The target was a DNA ligase D 3'-phosphoesterase domain-containing protein from a Candidatus Aenigmatarchaeota archaeon.

Target sequence: MPEKKKIFVVHDHRSKQHHFDFRLQWKGSLKSWAIPKKIDPKNLTSRKLAIPTENHPLSYASFQGTIQEGYGKGTVKIWDSGEWEPISLKENKWVFTLKGKRLKGTFVLVRFPAGWLFFKKKS

Starting minibinder sequence: SEEALAALFEEISALLEDGDASEFVLFVLSNLLSPNPAVRENLYDYLEEMGVDRSEYEEVAESGDPEAFGRLARRIYRYIAEQLAEFDRELQ

Here is the predicted structure of the unmutated complex.
């Protein structure tokens, strides 16, 4: 797999605990965060709480469908996808660009005491 | 049981105010009840950073007592809300 173009995907997971899964291709897998608050494309600069979840195989980026059993039971749809590029990747702060249909521009994932915060930088 | 867990979560959500933190707390607590130990282990680290000892959470979870769960959820909610308010002040 070519490492020069890195993909991202945002899954809309409609279950009892409706959430979005933000996933970045990194080092051969999908590094993932769950975002319980609905992502509003008209208000991306407002920070969202995010919590890291297990990595997924790259093939999961194209997944859409129904999970039939367990706590994740519900529907999964691709809400956005595209390319991402790192700007600065530090242990507790990732700054990067997204080139999606909905998520475009410079975004931040930053560690804070209760998890991570996800938001778009003001231009 | 699944039905008892759903009823517990409905009671807890009625005790929490709307906002970013309430949805996050419910998400964290529901995933700590996951049968998958890898999911639970990932979340225990965050609980301990919020001042909630793993054994304290496990005792509350085993009890099945909605009032004990509600007290824990409100404590986590207040902590997260305070941290968000502090972050917002620094961000300007």
């Amino acid at each position: 797999m070519p490492e020069k173009k890195k993909i991202f995907v945002v899954h809309d997971h409609r279950s009892k605990q409706h959430h979005f899964d933000f996933r970045l291709q990194w080092k051969g897998s999908l590094k993932s965060w769950a975002i319980p608050k609905k992502i509003d494309p008209k208000n991306l600069t407002s920070r969202k709480l995010a919590i890291p979840t297990e990595n997924h195989p790259l093939s999961y980026a194209s997944f859409q469908g129904t999970i039939q059993e367990g706590y994740g039971k519900g529907t999964v749809k691709i809400w956005d996808s595209g390319e991402w590029e790192p700007i600065s990747l530090k242990e507790n702060k990732w700054v990067f660009t997204l080139k999606g249909k909905r998520l475009k521009g410079t975004f931040v994932l930053v560690r804070f005491p209760a998890g991570w915060l996800f938001f778009k930088k003001k231009s | 049981s699944e039905e008892a867990l759903a009823a517990l979560f409905e009671e807890i959500s009625a005790l929490l105010e709307d906002g970013d933190a309430s949805e996050f707390v419910l998400f964290v607590l529901s995933n700590l009840l996951s049968p998958n130990p890898a999911v639970r282990e990932n979340l225990y680290d965050y609980l301990e950073e919020m001042g909630v000892d793993r054994s304290e959470y496990e005792e509350v979870a085993e009890s099945g007592d909605p009032e004990a769960f509600g007290r824990l959820a409100r404590r986590i909610y207040r902590y997260i809300a305070e941290q968000l308010a502090e972050f917002d002040r620094e961000l300007q």

All the structures here were computed, so read every effect on binding as a prediction, not a measurement.

## Round 1: E49Q and I80V

The E49Q/I80V variant was predicted to engage the target about as strongly as the starting design did. On binder helix 3, Glu49 had formed a salt bridge with target Arg111, and the neutral Gln49 made a hydrogen bond to it instead. On helix 5, the smaller Val80 still rested against target Leu49. Both positions kept their partners, which probably explains why so little changed. The starting design remained the current lead.

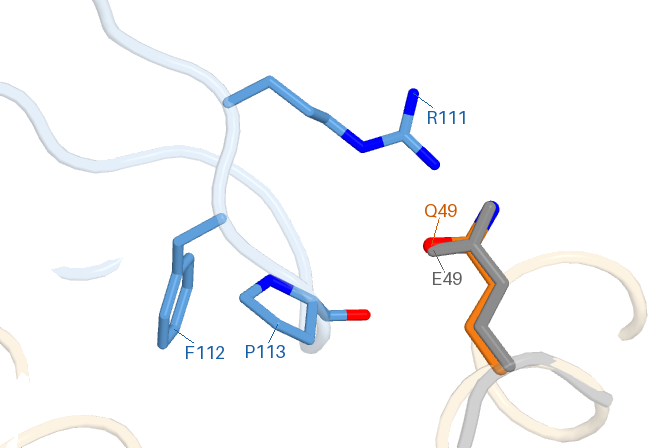
E49Q beside target Arg111, Phe112 and Pro113, with the old side chain in gray, the new one in orange and target residues in blue. Only one of the repeated predictions is pictured each time, with dashes for its possible hydrogen bonds; some don't hold up in repeat predictions, and the text doesn't count them.

## Round 2: F24Y and S30R

Variant F24Y/S30R behaved as an improved binder in the model. On binder helix 2, Phe24 had packed against target Leu49 and Ile51. Tyr24 kept those contacts, added Pro36 and Ala50, and hydrogen-bonded to the backbone of target Ala114. Binder Arg30 lay against target Gln17, as Ser30 had.

Tyrosine is the likelier source of the gain, since its hydroxyl can satisfy a backbone group while its ring covers a hydrophobic surface, but neither mutation was tested alone. Both were carried forward.

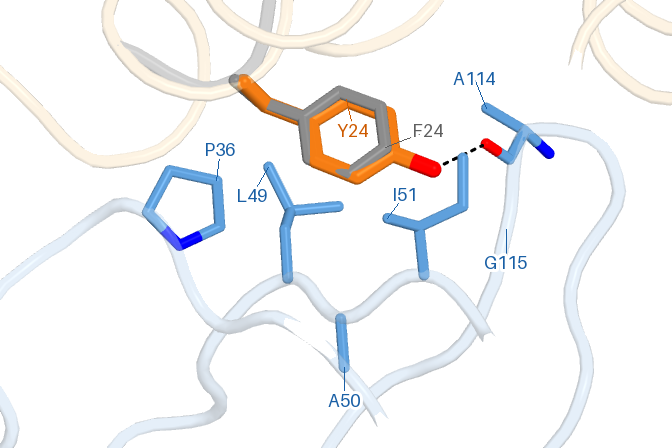
F24Y with target Pro36, Leu49, Ala50, Ile51, Ala114 and Gly115.

## Round 3: Y24I

The predicted effect of Y24I on affinity was strongly detrimental. The model could no longer place the binder with confidence, so there were no new contacts to inspect. Isoleucine is hydrophobic, but it lacks both the reach and the hydroxyl of tyrosine. Because phenylalanine had been tolerated here, the missing ring probably mattered more than the missing hydrogen bond. Tyr24 stayed.

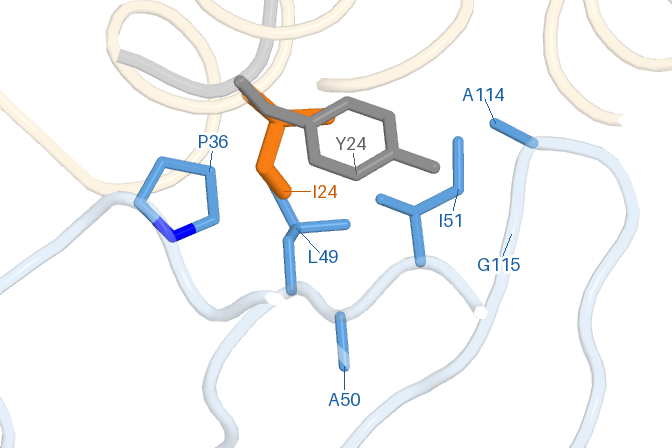
Y24I laid onto the earlier design's pose, with target Pro36, Leu49, Ala50, Ile51, Ala114 and Gly115.

## Round 4: N31R, L43F and L84N

This triple variant was predicted to bind far less strongly than the current lead, and no reliable complex emerged. Binder Asn31 had hydrogen-bonded to target Gln17 and Tyr71, Leu43 had touched target Ile51, and Leu84 had nestled among target Arg47, Leu49, Phe112 and Leu117. Putting a polar asparagine into that largely hydrophobic patch looks costly, though either of the bulkier replacements could also have contributed. All three were dropped.

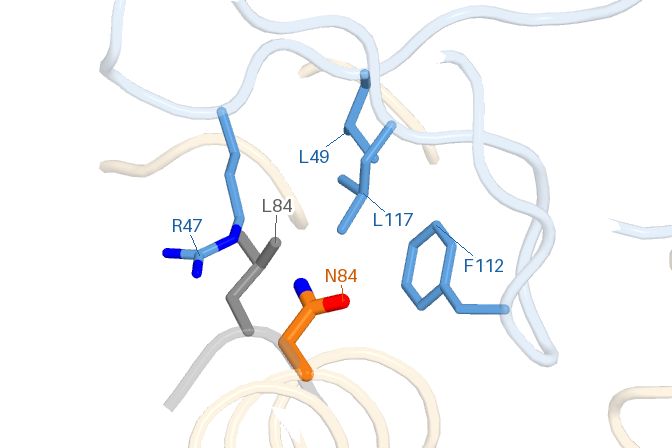
L84N with target Arg47, Leu49, Phe112 and Leu117.

## Round 5: L84W

Variant L84W was modeled as a severely compromised binder, with no dependable position on the target. Tryptophan offers plenty of nonpolar surface, but its rigid double ring probably did not fit where leucine had sat between target Leu49, Phe112 and Leu117. Size and shape seemed to count here along with hydrophobicity, and Leu84 was retained.

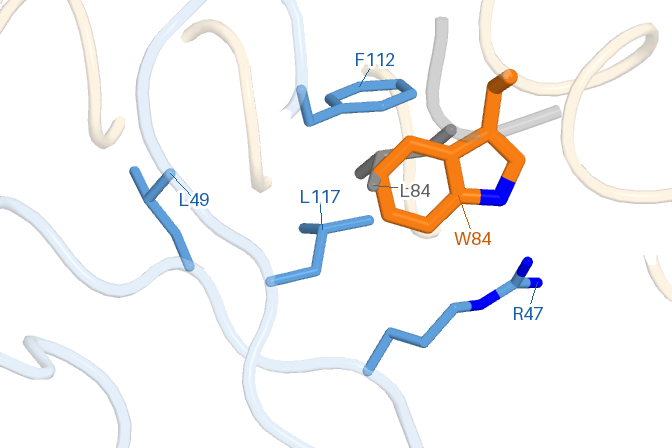
L84W with target Arg47, Leu49, Phe112 and Leu117.

## Round 6: F27S

For F27S, the expected effect on affinity was a large loss. From binder helix 2, the Phe27 ring had spanned target Gln17, His19, Ala34, Pro36 and Ile51. A small, polar serine could cover little of that surface, and the variant's placement became uncertain. This single mutation pointed to Phe27 as an anchor, and the current lead kept it.

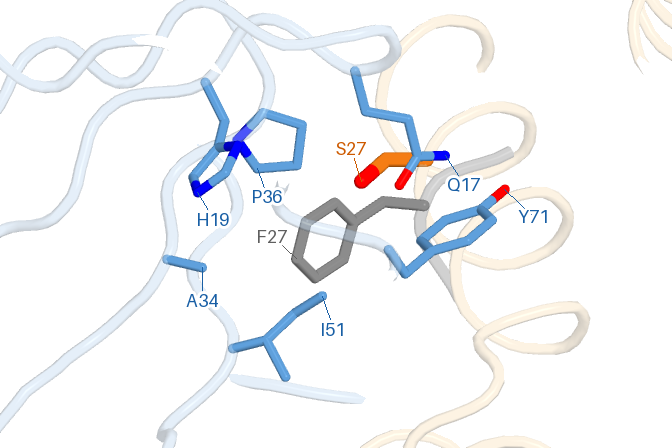
F27S with target Gln17, His19, Ala34, Pro36, Ile51 and Tyr71.

## Round 7: E23D and F87I

The E23D/F87I variant engaged the target much less strongly than the current lead in the prediction, and its pose was unresolved. Binder Glu23 had lain against target Pro36 and Lys37, while Phe87 on helix 5 had covered target Val110, Leu117 and Phe119. Aspartate keeps the charge and isoleucine the nonpolar character, but both are shorter than what they replaced. Lost reach at either site could explain the result, and neither was kept.

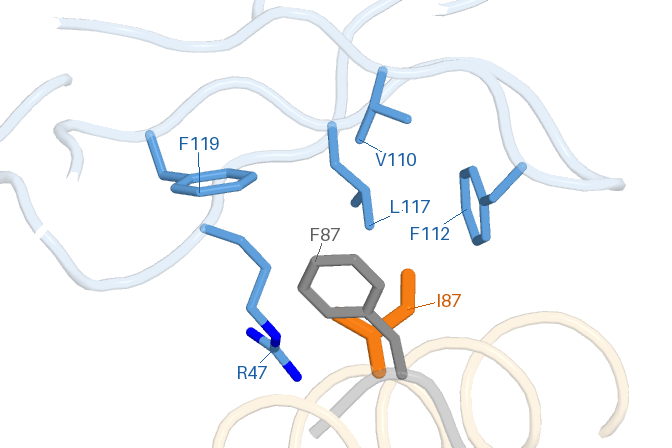
F87I laid onto the earlier design's pose, with target Arg47, Val110, Phe112, Leu117 and Phe119.

## Round 8: Y24K, L43V and D88E

This variant came out as a much poorer predicted binder, without a trustworthy complex, and was discarded. Lys24 replaced the binder ring that had covered target Leu49 and Ile51 with a flexible, charged chain. Val43 shortened another side chain facing Ile51, and Glu88 lengthened the acid that had paired with target Arg47. Given round 3, losing Tyr24 may have been enough on its own.

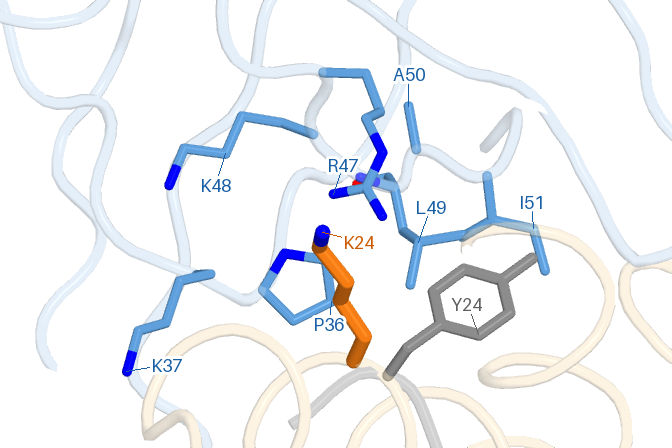
Y24K laid onto the earlier design's pose, with target Pro36, Lys37, Arg47, Lys48, Leu49, Ala50 and Ile51.

## Round 9: A21V

The computed effect of A21V on affinity was beneficial. Ala21, on binder helix 2, had only grazed target Leu49, and Val21 did the same, so the contacts did not explain the gain. The extra nonpolar bulk may have steadied the binder's own packing, but that is a guess. Val21 became part of the current lead.

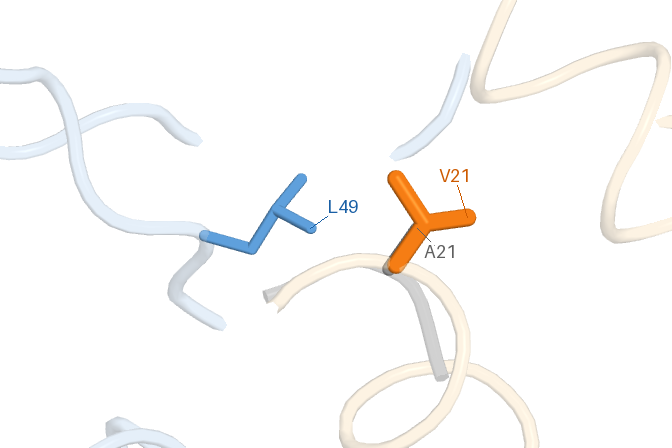
A21V beside target Leu49.

## Round 10: A38T

The A38T variant was predicted to engage the target less strongly than the current lead did. Both alanine and threonine at this helix 3 position barely reached target Glu54. Farther along the helix, however, binder Tyr46 lost its hydrogen bond to target Trp116. Beta-branched threonine suits a helix less well than alanine and may have shifted this one a little. Ala38 stayed.

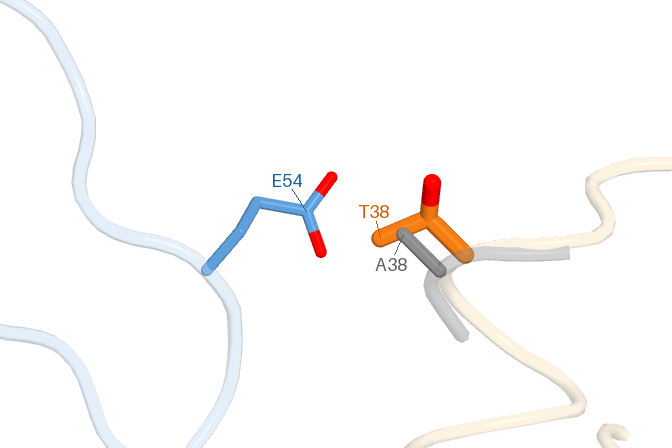
A38T beside target Glu54.

## Round 11: L26R, F27L and F87H

In the model, this variant behaved as a badly compromised binder that could not be confidently positioned. Binder Leu26 had only brushed target Gln17, so the other mutations are more natural suspects. Leu27 removed the flat ring beside target His19 and Pro36, and His87 offered a smaller, more polar ring to target Val110, Leu117 and Phe119. Their separate costs were unknown, and the current lead was unchanged.

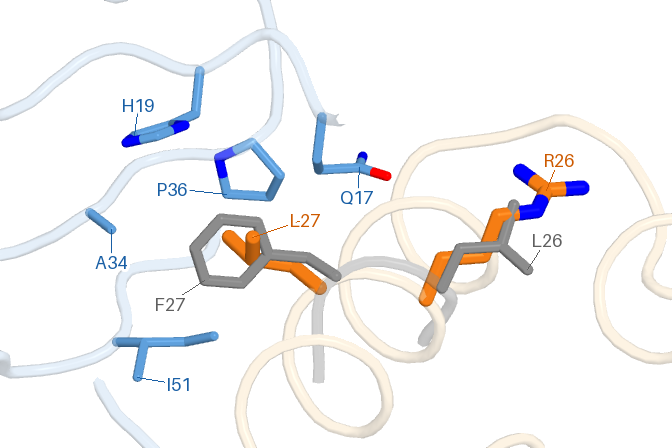
F27L and L26R with target Gln17, His19, Ala34, Pro36 and Ile51.

## Round 12: E2F, Y46Q and F87W

Together, these mutations had a very harmful predicted effect on affinity and left the binding mode unclear. Binder Glu2, on helix 1, had made no lasting target contact. Tyr46 had packed against target Ile51, Pro52, Arg111, Gly115 and Trp116, hydrogen-bonding to the last. Glutamine can form hydrogen bonds but cannot supply that broad ring face. Trp87 may also have been too large for the site Phe87 had filled. None was adopted.

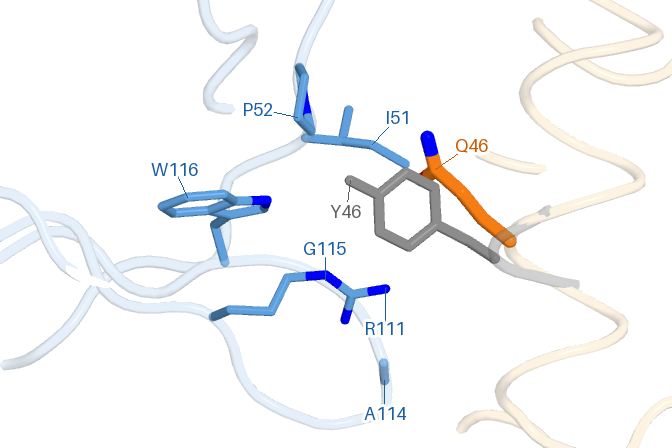
Y46Q laid onto the earlier design's pose, with target Ile51, Pro52, Arg111, Ala114, Gly115 and Trp116.

## Round 13: L26F, P35V and N36S

This variant was expected to bind less strongly than the current lead. Locally, little changed: binder Phe26 still skimmed target Gln17, Val35 took over proline's contact with target Tyr71, and Ser36 kept the hydrogen bond to target Glu54 while also packing against it.

Elsewhere, binder Asp20 gained a salt bridge to target Lys48, and Glu23 gained hydrogen bonds to Gln17. But binder Tyr24 lost contact with target Ala50, Arg30 no longer packed on Gln17, and Asn42 lost its bond to the Pro52 backbone. Removing the loop's rigid proline may have let the binder settle differently. The variant was set aside.

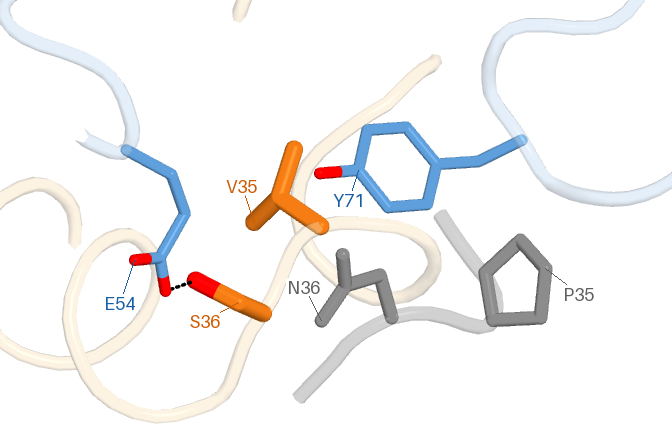
N36S and P35V with target Glu54 and Tyr71, the old binder laid onto the new pose.

## Round 14: V28A, R30T and A38P

This combination yielded a far weaker predicted binder and was not kept. Binder Ala28 gave up valine's light touch on target Ile51. Thr30 packed against target Gln17 and hydrogen-bonded to it, but the backbone hydrogen bond that Arg30 had made with target Tyr71 disappeared. Pro38 brushed Tyr71 instead of Glu54.

Binder Tyr46 gained contact with target Ala114, while Tyr24 again lost Ala50. These modest shifts hardly account for so large a drop, and changes in the binder's own helices may have contributed.

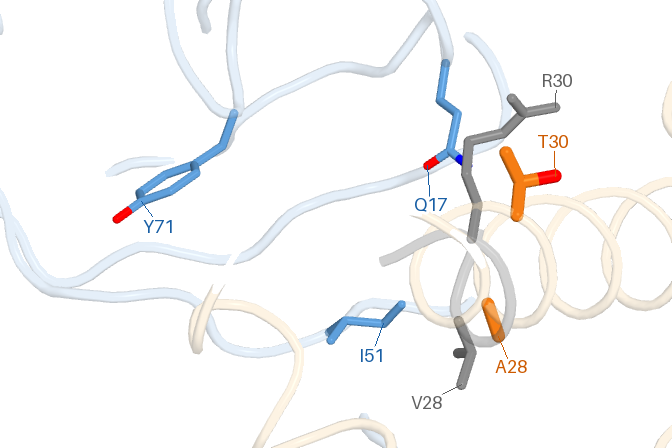
R30T and V28A with target Gln17, Ile51 and Tyr71.

## Round 15: G19W, F27V and S34F

The modeled effect of this trio on affinity was severely detrimental, and no convincing pose was found. Two binder loop positions received large rings: Gly19, which had no steady target partner, and Ser34, which had rested on target Tyr71. Meanwhile, Val27 was probably too short to span the surface from target His19 to Ile51. That fits the earlier Phe27 replacements, although the loop mutations could have added strain. All were discarded.

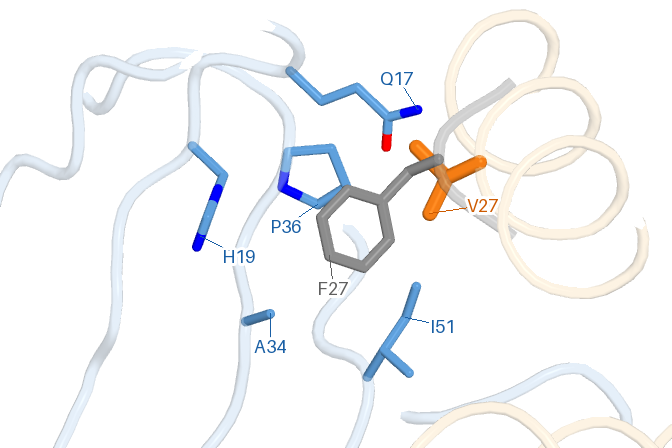
F27V with target Gln17, His19, Ala34, Pro36 and Ile51.

## Round 16: A6E, D20E and Y79F

The A6E/D20E/Y79F variant was predicted to engage the target more strongly than the current lead did. Binder Asp20 had packed only against target Lys37. The longer Glu20 also reached Lys48 and Leu49, formed a salt bridge with Arg47 and hydrogen-bonded to the Leu49 backbone. Binder Glu6 barely met target Lys16, and Phe79 kept tyrosine's packing on target Pro113 and Ala114. Binder Glu23 and Phe27 also gained backbone hydrogen bonds with target Gln17.

An acid reaching farther into a basic patch is the most plausible explanation, though D20E was not isolated. All three were carried forward.

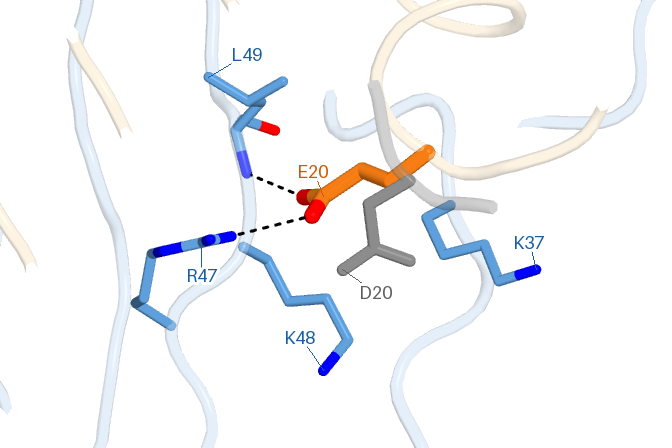
D20E with target Lys37, Arg47, Lys48 and Leu49.

## Round 17: Y24I, N36T and L84Y

This variant was modeled as a greatly compromised binder with no reliable placement. It again removed the binder's Tyr24 ring and put a bulky aromatic where Leu84 had met target Phe112 and Leu117, echoing rounds 3 and 5. Thr36 also replaced the asparagine bonded to target Glu54, but its share of the loss was unclear. The current lead stood.

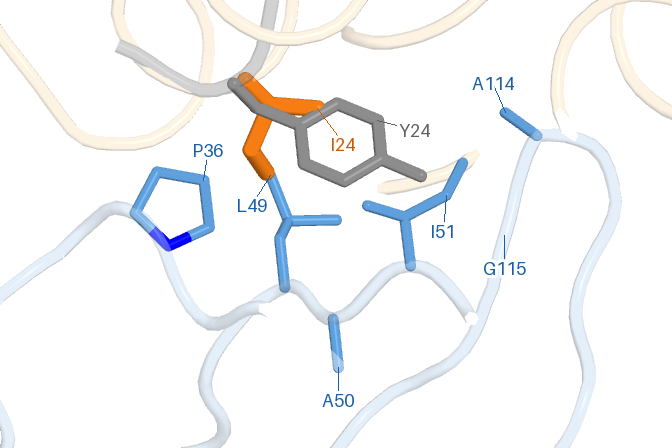
Y24I laid onto the earlier design's pose, with target Pro36, Leu49, Ala50, Ile51, Ala114 and Gly115.

## The final design and the target's preferences

The best design came from round 16 and carried A6E, D20E, A21V, F24Y, S30R and Y79F. It was predicted to bind far better than the starting design, with a confidently modeled interface.

Final sequence: SEEALEALFEEISALLEDGEVSEYVLFVLRNLLSPNPAVRENLYDYLEEMGVDRSEYEEVAESGDPEAFGRLARRIYRFIAEQLAEFDRELQ

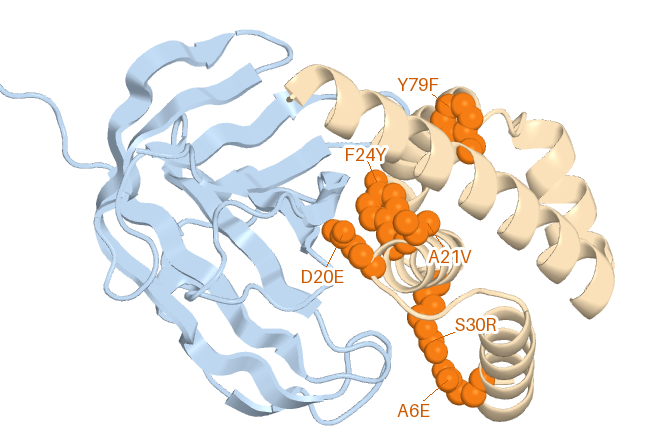
The whole final complex, with the target in pale blue, the binder in pale orange and the side chains that differ from the start as orange spheres.

The predictions favor aromatic rings at binder positions 24 and 27, covering the target surface around Pro36 and Ile51, with tyrosine at 24 also reaching the Ala114 backbone. On helix 5, they favor leucine at 84, against target Leu49, Phe112 and Leu117. Single mutations supported all three sites. Binder Tyr46, by target Pro52 and Trp116, and Phe87, over Val110 and Phe119, also looked worth preserving, although they were only changed in combinations.

Around that core, the favored design set acids against the target's basic residues: Glu20 and Asp88 at Arg47, Glu23 at Lys37, and Glu49 at Arg111, where glutamine appeared to serve too. Binder residues 30 to 36 supplied further contacts with target Gln17, Tyr71 and Glu54.

The predictions argue against trading the aromatic anchors for aliphatic or polar side chains, putting a large ring at 84, or replacing Ala38 with threonine. The modeled gains came from modest extensions, such as Phe to Tyr, Ala to Val and Asp to Glu, in variants that left the core packing in place.